# Editing a minibinder against a MOSC domain-containing protein

The target is a MOSC domain-containing protein from Actinomycetes, possibly a single domain of it.

Target sequence: MSRPVPTRTRRRTRRRTRRGTPTRRPATPLPTRRPTNPPRAGPPGRRVAGRRCRAGTRSCSAARASEATAAVRLTALNIHPVKSTAIRPVDTASVGLGGLTGDRTWVVVDDDGVMVSAREVHALFAVTADTPDTDAGLTRALRLRTADLPDLLLDAPTGESVRAKVFSNELRGIPAGPGADAWVQKALGRDDLHLLWCDDPTRRTLNPAFSSPGDFTAYADGYPVTIASEASMRRLNDWIAEGALDRGEEPPAPLPISRFRPNLVVDGEEPFAEDDWSQVTIGEVRFRVAKPTDRCVMTTIDVESLRTDKEPIRTLARHRLVEHKTLFAVHLIPETTGRISVGDAVDVR

Starting 90-residue binder: MSEEEILEKVKEIVEELIKGYEGAELAEVWIFKRPKSDVYIFKFIFPSDGRKIFIRIVKDKDENILKVKLYLLDPKKSKVILAKEIEVKL

All structures and binding outcomes here were computed, and none was measured.

Trial 1. The edits V39->Q and Y71->I sent computed binding sharply down. In the starting binder, V39 on strand 2 rested against target G248, while Y71 on strand 4 lay against target L245 and P251 and hydrogen-bonded to E250. Isoleucine lacks tyrosine's ring and hydroxyl, and glutamine is more polar than valine. Either change could have mattered, but the variant had no reliable placement from which to judge.

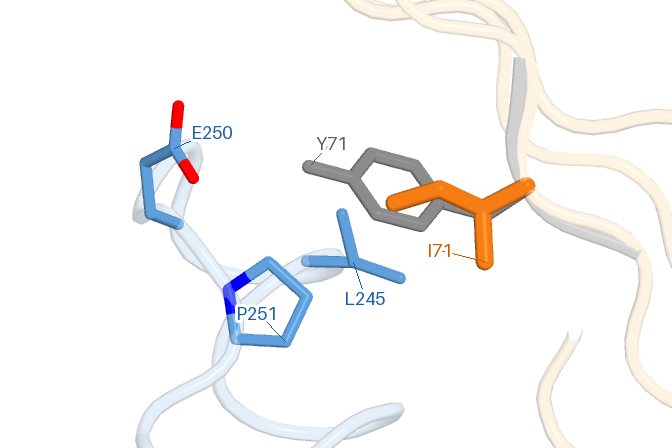
Y71->I near target L245, E250 and P251, with the old side chain gray, the new one orange and target residues blue. In every panel, a dashed line is a polar contact in that particular model; the text goes by what most predictions agree on, which may be fewer bonds.

Trial 2. With E28->K on strand 1, the binder came out far behind in the prediction. E28 had sat near the like-charged target D246, so a lysine might have relieved a repulsion. Instead the model could not settle on a binding arrangement, which the original contacts did not explain.

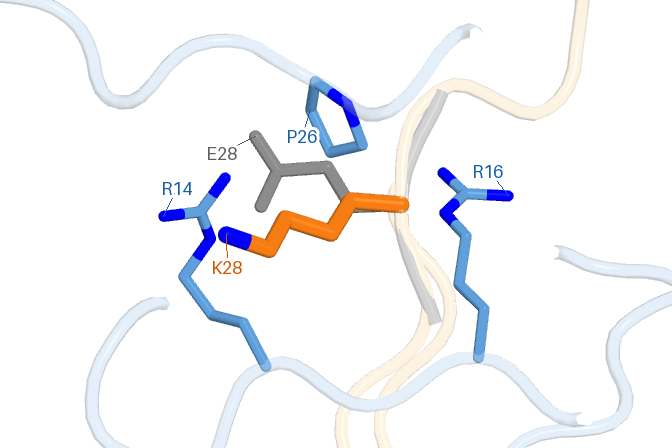
E28->K with target R14, R16 and P26.

Trial 3. Combining I18->F with F54->V gave what was expected to be a much weaker binder. Position 18, on helix 1, had no lasting target contact in either form. F54 on strand 3 had spanned E242, L245 and D246 of a target helix, whereas valine reached only L245 and the binder shifted. The lost aromatic surface was the likelier cause, although a bulkier residue 18 could have disturbed the fold.

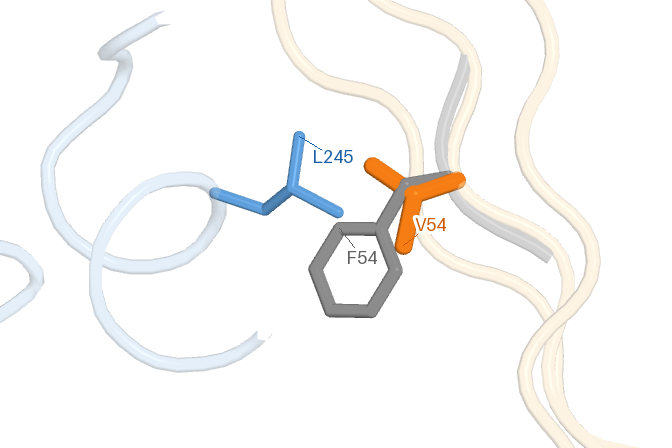
F54->V beside target L245.

Trial 4. F32->Y and Y71->G made the design far less likely to bind, by the model. F32 on strand 1 had lain against target R247 and G248, and the variant could not be placed with confidence. Adding a hydroxyl at 32 was a modest change, while glycine removed the whole side chain at 71 and tends to destabilize strands. Suspicion fell on Y71 again, though neither edit was tested alone.

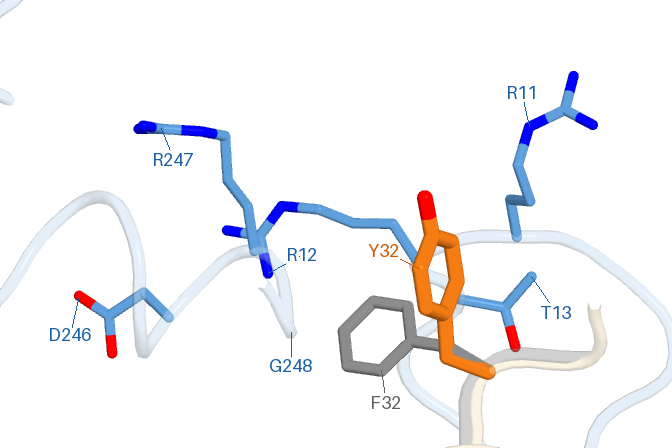
F32->Y with target R11, R12, T13, D246, R247 and G248.

Trial 5. The loop edit P75->F was predicted to be beneficial. Proline had offered only a backbone hydrogen bond to target R235, whereas phenylalanine nestled against R235, D238, W239 and E242. The ring probably helped by covering the tryptophan and the nonpolar stems of its charged neighbours. As the binder shifted, its L73 gained target L245 and its R34 lost a hydrogen bond to the target G248 backbone. This became the best design so far.

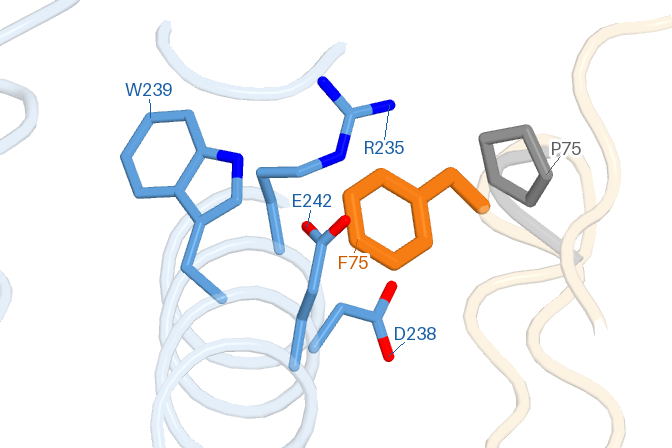
P75->F with target R235, D238, W239 and E242.

Trial 6. When F42->V was paired with F75->K, computed binding went down steeply. Lysine kept none of the phenylalanine's contacts, despite the acidic target residues there, and the binder docked differently. This suggested that the patch favored a ring over a positive charge. However, position 42 on strand 2, which had no stable target contact before or after, may have needed its bulk to support the fold.

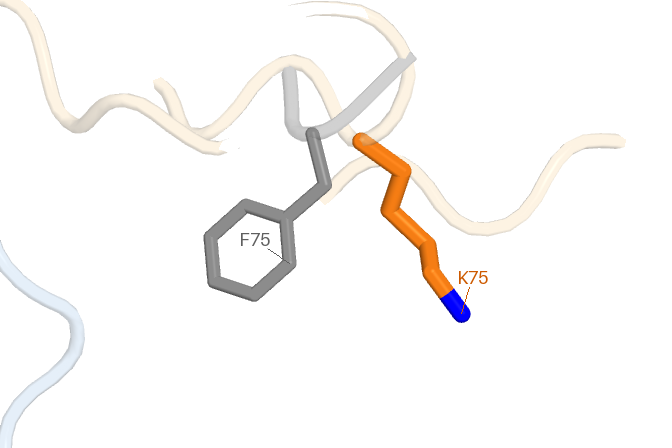
The binder's F75->K edit, with no target residue near enough to draw.

Trial 7. A variant carrying E22->D and F32->R came out behind the best design so far. Loop position 22 formed no persistent target contact either way. R32 made a salt bridge with target D246, but the packing against R247 and G248 was gone and the binder sat in a different arrangement. The new charge pair apparently did not repay the loss of the ring.

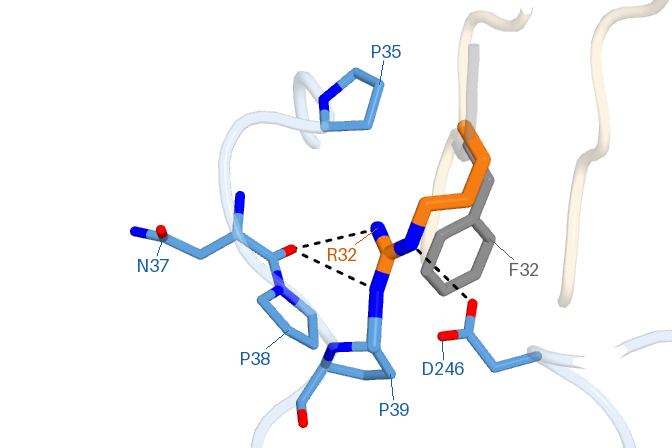
F32->R with target P35, N37, P38, P39 and D246.

Trial 8. I6->L on helix 1 and I31->K on strand 1 were together predicted to be neutral. The binder shifted, but neither position engaged the target consistently before or after, which may be why even an added charge was tolerated. The edits were not kept.

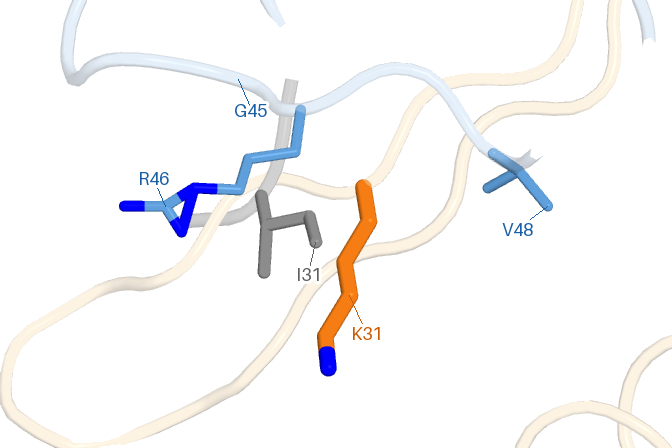
I31->K with target G45, R46 and V48.

Trial 9. The loop edits E22->L and G23->K left computed binding about level. They removed a negative charge and added a positive one, yet the loop still had no regular contact with the target after the binder shifted. The best design so far was unchanged.

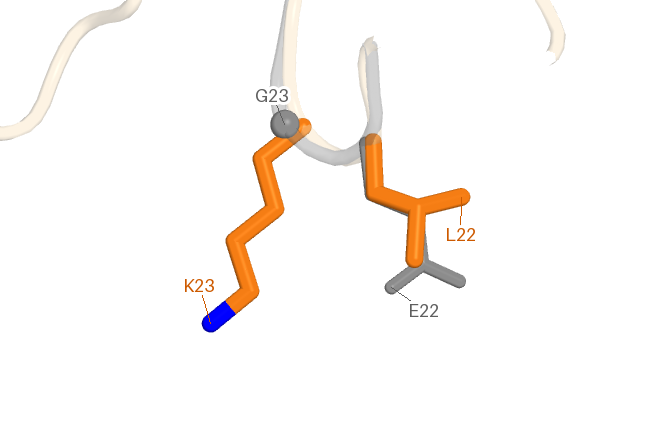
The binder's E22->L and G23->K edits, with no target residue near enough to draw.

Trial 10. With W30->S and K33->E, both on strand 1, the design was expected to be a stronger binder. Position 30 had no sustained target contact as either residue. K33 had made a backbone hydrogen bond to target R19, while E33 only grazed R10. The binder shifted, its K69 regained packing against target E250, and its F75 lost target R235. An acid might suit the target's arginine-rich N-terminal stretch, but these contacts did not clearly explain the gain or show which edit produced it. Both were carried forward in the best design so far.

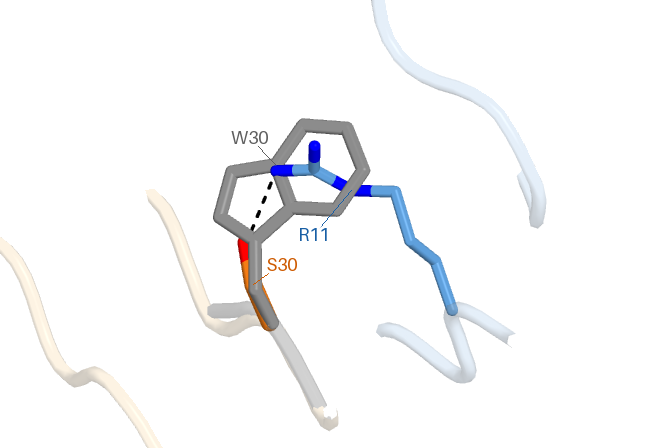
W30->S near target R11.

Trial 11. R56->I with Y71->H was predicted to be strongly deleterious. R56 on strand 3 had gripped a target loop, hydrogen-bonding to the G248 backbone, lying along E249 and E250, and forming a salt bridge with E250. Isoleucine touched only L245, in a different docking arrangement. H71 kept the hydrogen bond to target E250 and the contact with P251, but lost L245. The missing arginine interactions plausibly cost the most, though the smaller ring may have contributed.

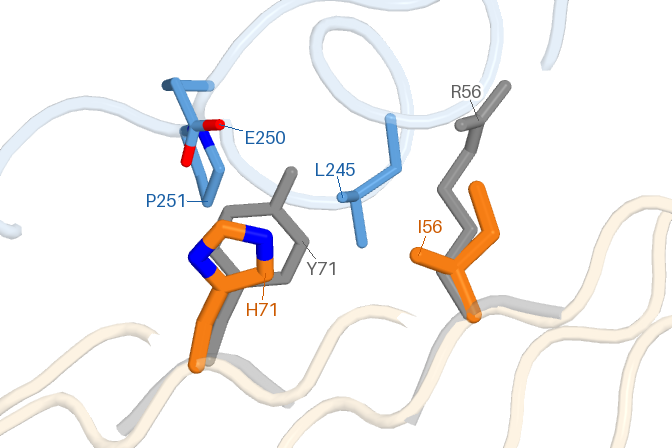
Y71->H and R56->I with target L245, E250 and P251.

Trial 12. After E15->D on helix 1 and A27->K on strand 1, the design was about as likely to bind as before, by the model. Neither position held a lasting target contact. A shift let binder F32 reach target T13, and restored the R34 bond to the target G248 backbone and the F75 contact with target R235. These additions brought no evident benefit, and the edits were dropped.

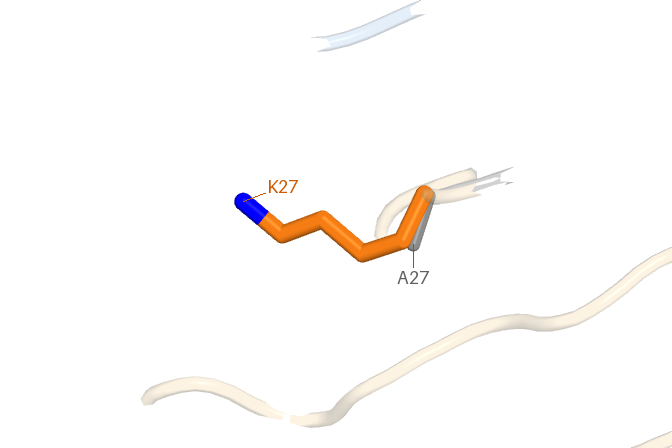
The binder's A27->K edit, with no target residue near enough to draw.

Trial 13. R56->Y and the reversion F75->P put the design well behind in the prediction. Tyrosine still lay along target E249 and E250, but without the salt bridge or the hydrogen bond to G248. Proline traded the packing on target D238, W239 and E242 for its old backbone bond to R235. In the shifted complex, binder V39 lost target G248 and binder L73 lost target L245, although R34 recovered its bond to the target backbone. The reversion undid a known predicted gain, so the arginine's share of the drop remained uncertain.

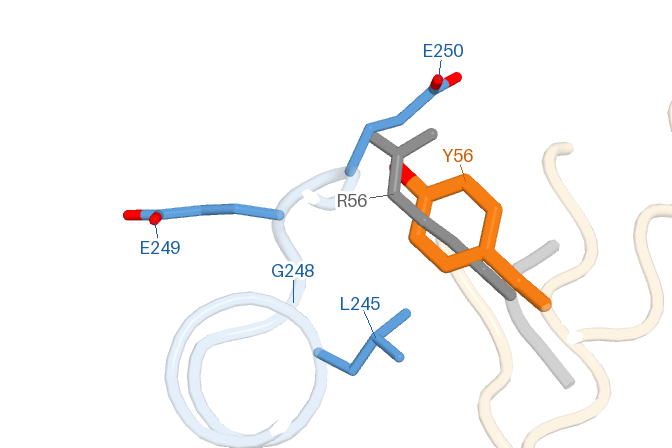
R56->Y with target L245, G248, E249 and E250.

Trial 14. The strand 1 edits V29->L and R34->E came out even with the best design so far and were not retained. With the binder shifted, L29 brushed target R14, R15 and R16, where valine had made no regular contact. E34 rested against target T9, replacing the arginine's faint touch on G248. These peripheral contacts seemed to count for little.

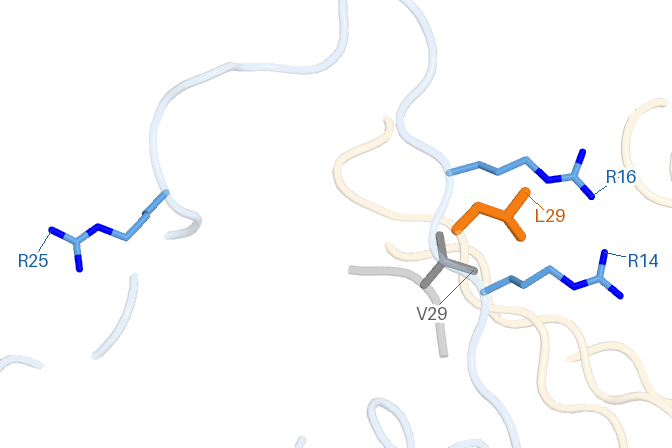
V29->L with target R14, R16 and R25.

Trial 15. F44->Y on strand 2 was predicted to be neutral and was set aside. Neither ring engaged the target consistently. As the binder shifted, its E28 packed against target R15 and formed a salt bridge with it, and its R34 bonded to the target G248 backbone. Such an arginine partner might explain why lysine fared poorly at 28, although gaining the bridge brought no advantage here.

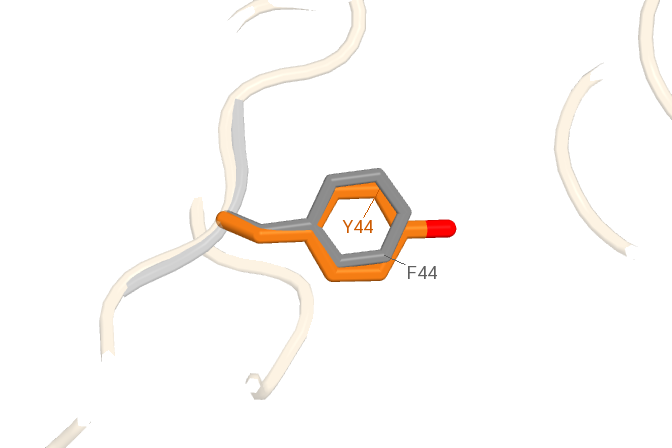
The binder's F44->Y edit, with no target residue near enough to draw.

Trial 16. K11->E on helix 1, together with R34->E, produced no real change in computed binding and was not kept. K11 had just grazed target P22, and R34 target G248. In the shifted complex, neither glutamate had a stable partner. With trial 14, this suggested that the arginine at 34 was dispensable in this background.

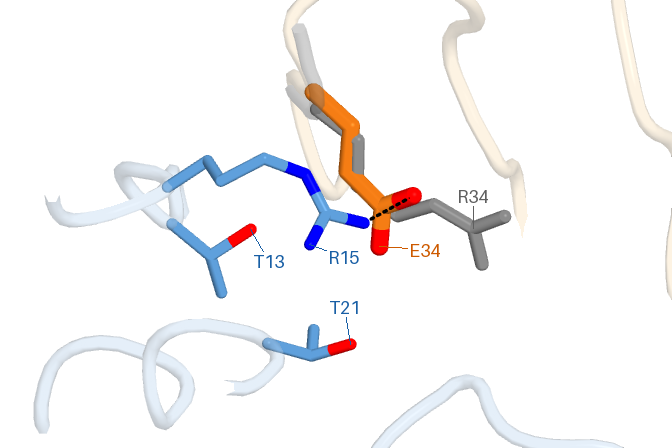
R34->E with target T13, R15 and T21.

The best design overall came from trial 10 and carried W30->S, K33->E and P75->F. It had a confidently modelled interface and was expected to be a stronger binder than the starting design.

Final binder: MSEEEILEKVKEIVEELIKGYEGAELAEVSIFERPKSDVYIFKFIFPSDGRKIFIRIVKDKDENILKVKLYLLDFKKSKVILAKEIEVKL

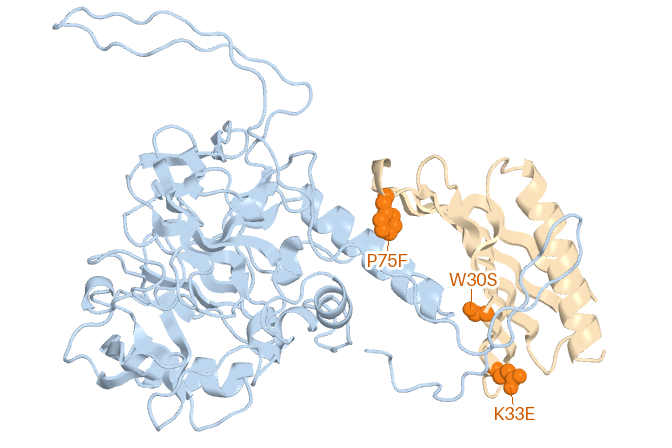
The final complex, with the target pale blue, the binder pale orange and the side chains that differ from the start as orange spheres.

The predictions favored a binder sheet laid across the target's helical stretch from R234 to R247 and the following loop through P251. Aromatic side chains suited four binder positions: F75 on target D238, W239 and E242; F54 on E242, L245 and D246; Y71 on L245 and P251, with a hydrogen bond to E250; and F32 on R247 and G248. Only F75 was shown to be beneficial by a single edit, so the case for the others rested on paired edits.

Around these rings, the modelled interface matched target acids with basic binder residues. R56 and K69 paired with E250, K52 with E242, and K43 with E242 and D246, while R56 also bonded to the G248 backbone. Binder V39, I41, L73, S78 and V80 completed the packing.

The predictions argued against shrinking the rings, trading them for charges, replacing R56 with an uncharged residue, or putting lysine at 28. They favored keeping S30 and E33 as a pair, for reasons that stayed unclear, and gave little reward for extra peripheral contacts with the target's arginine-rich N-terminal stretch.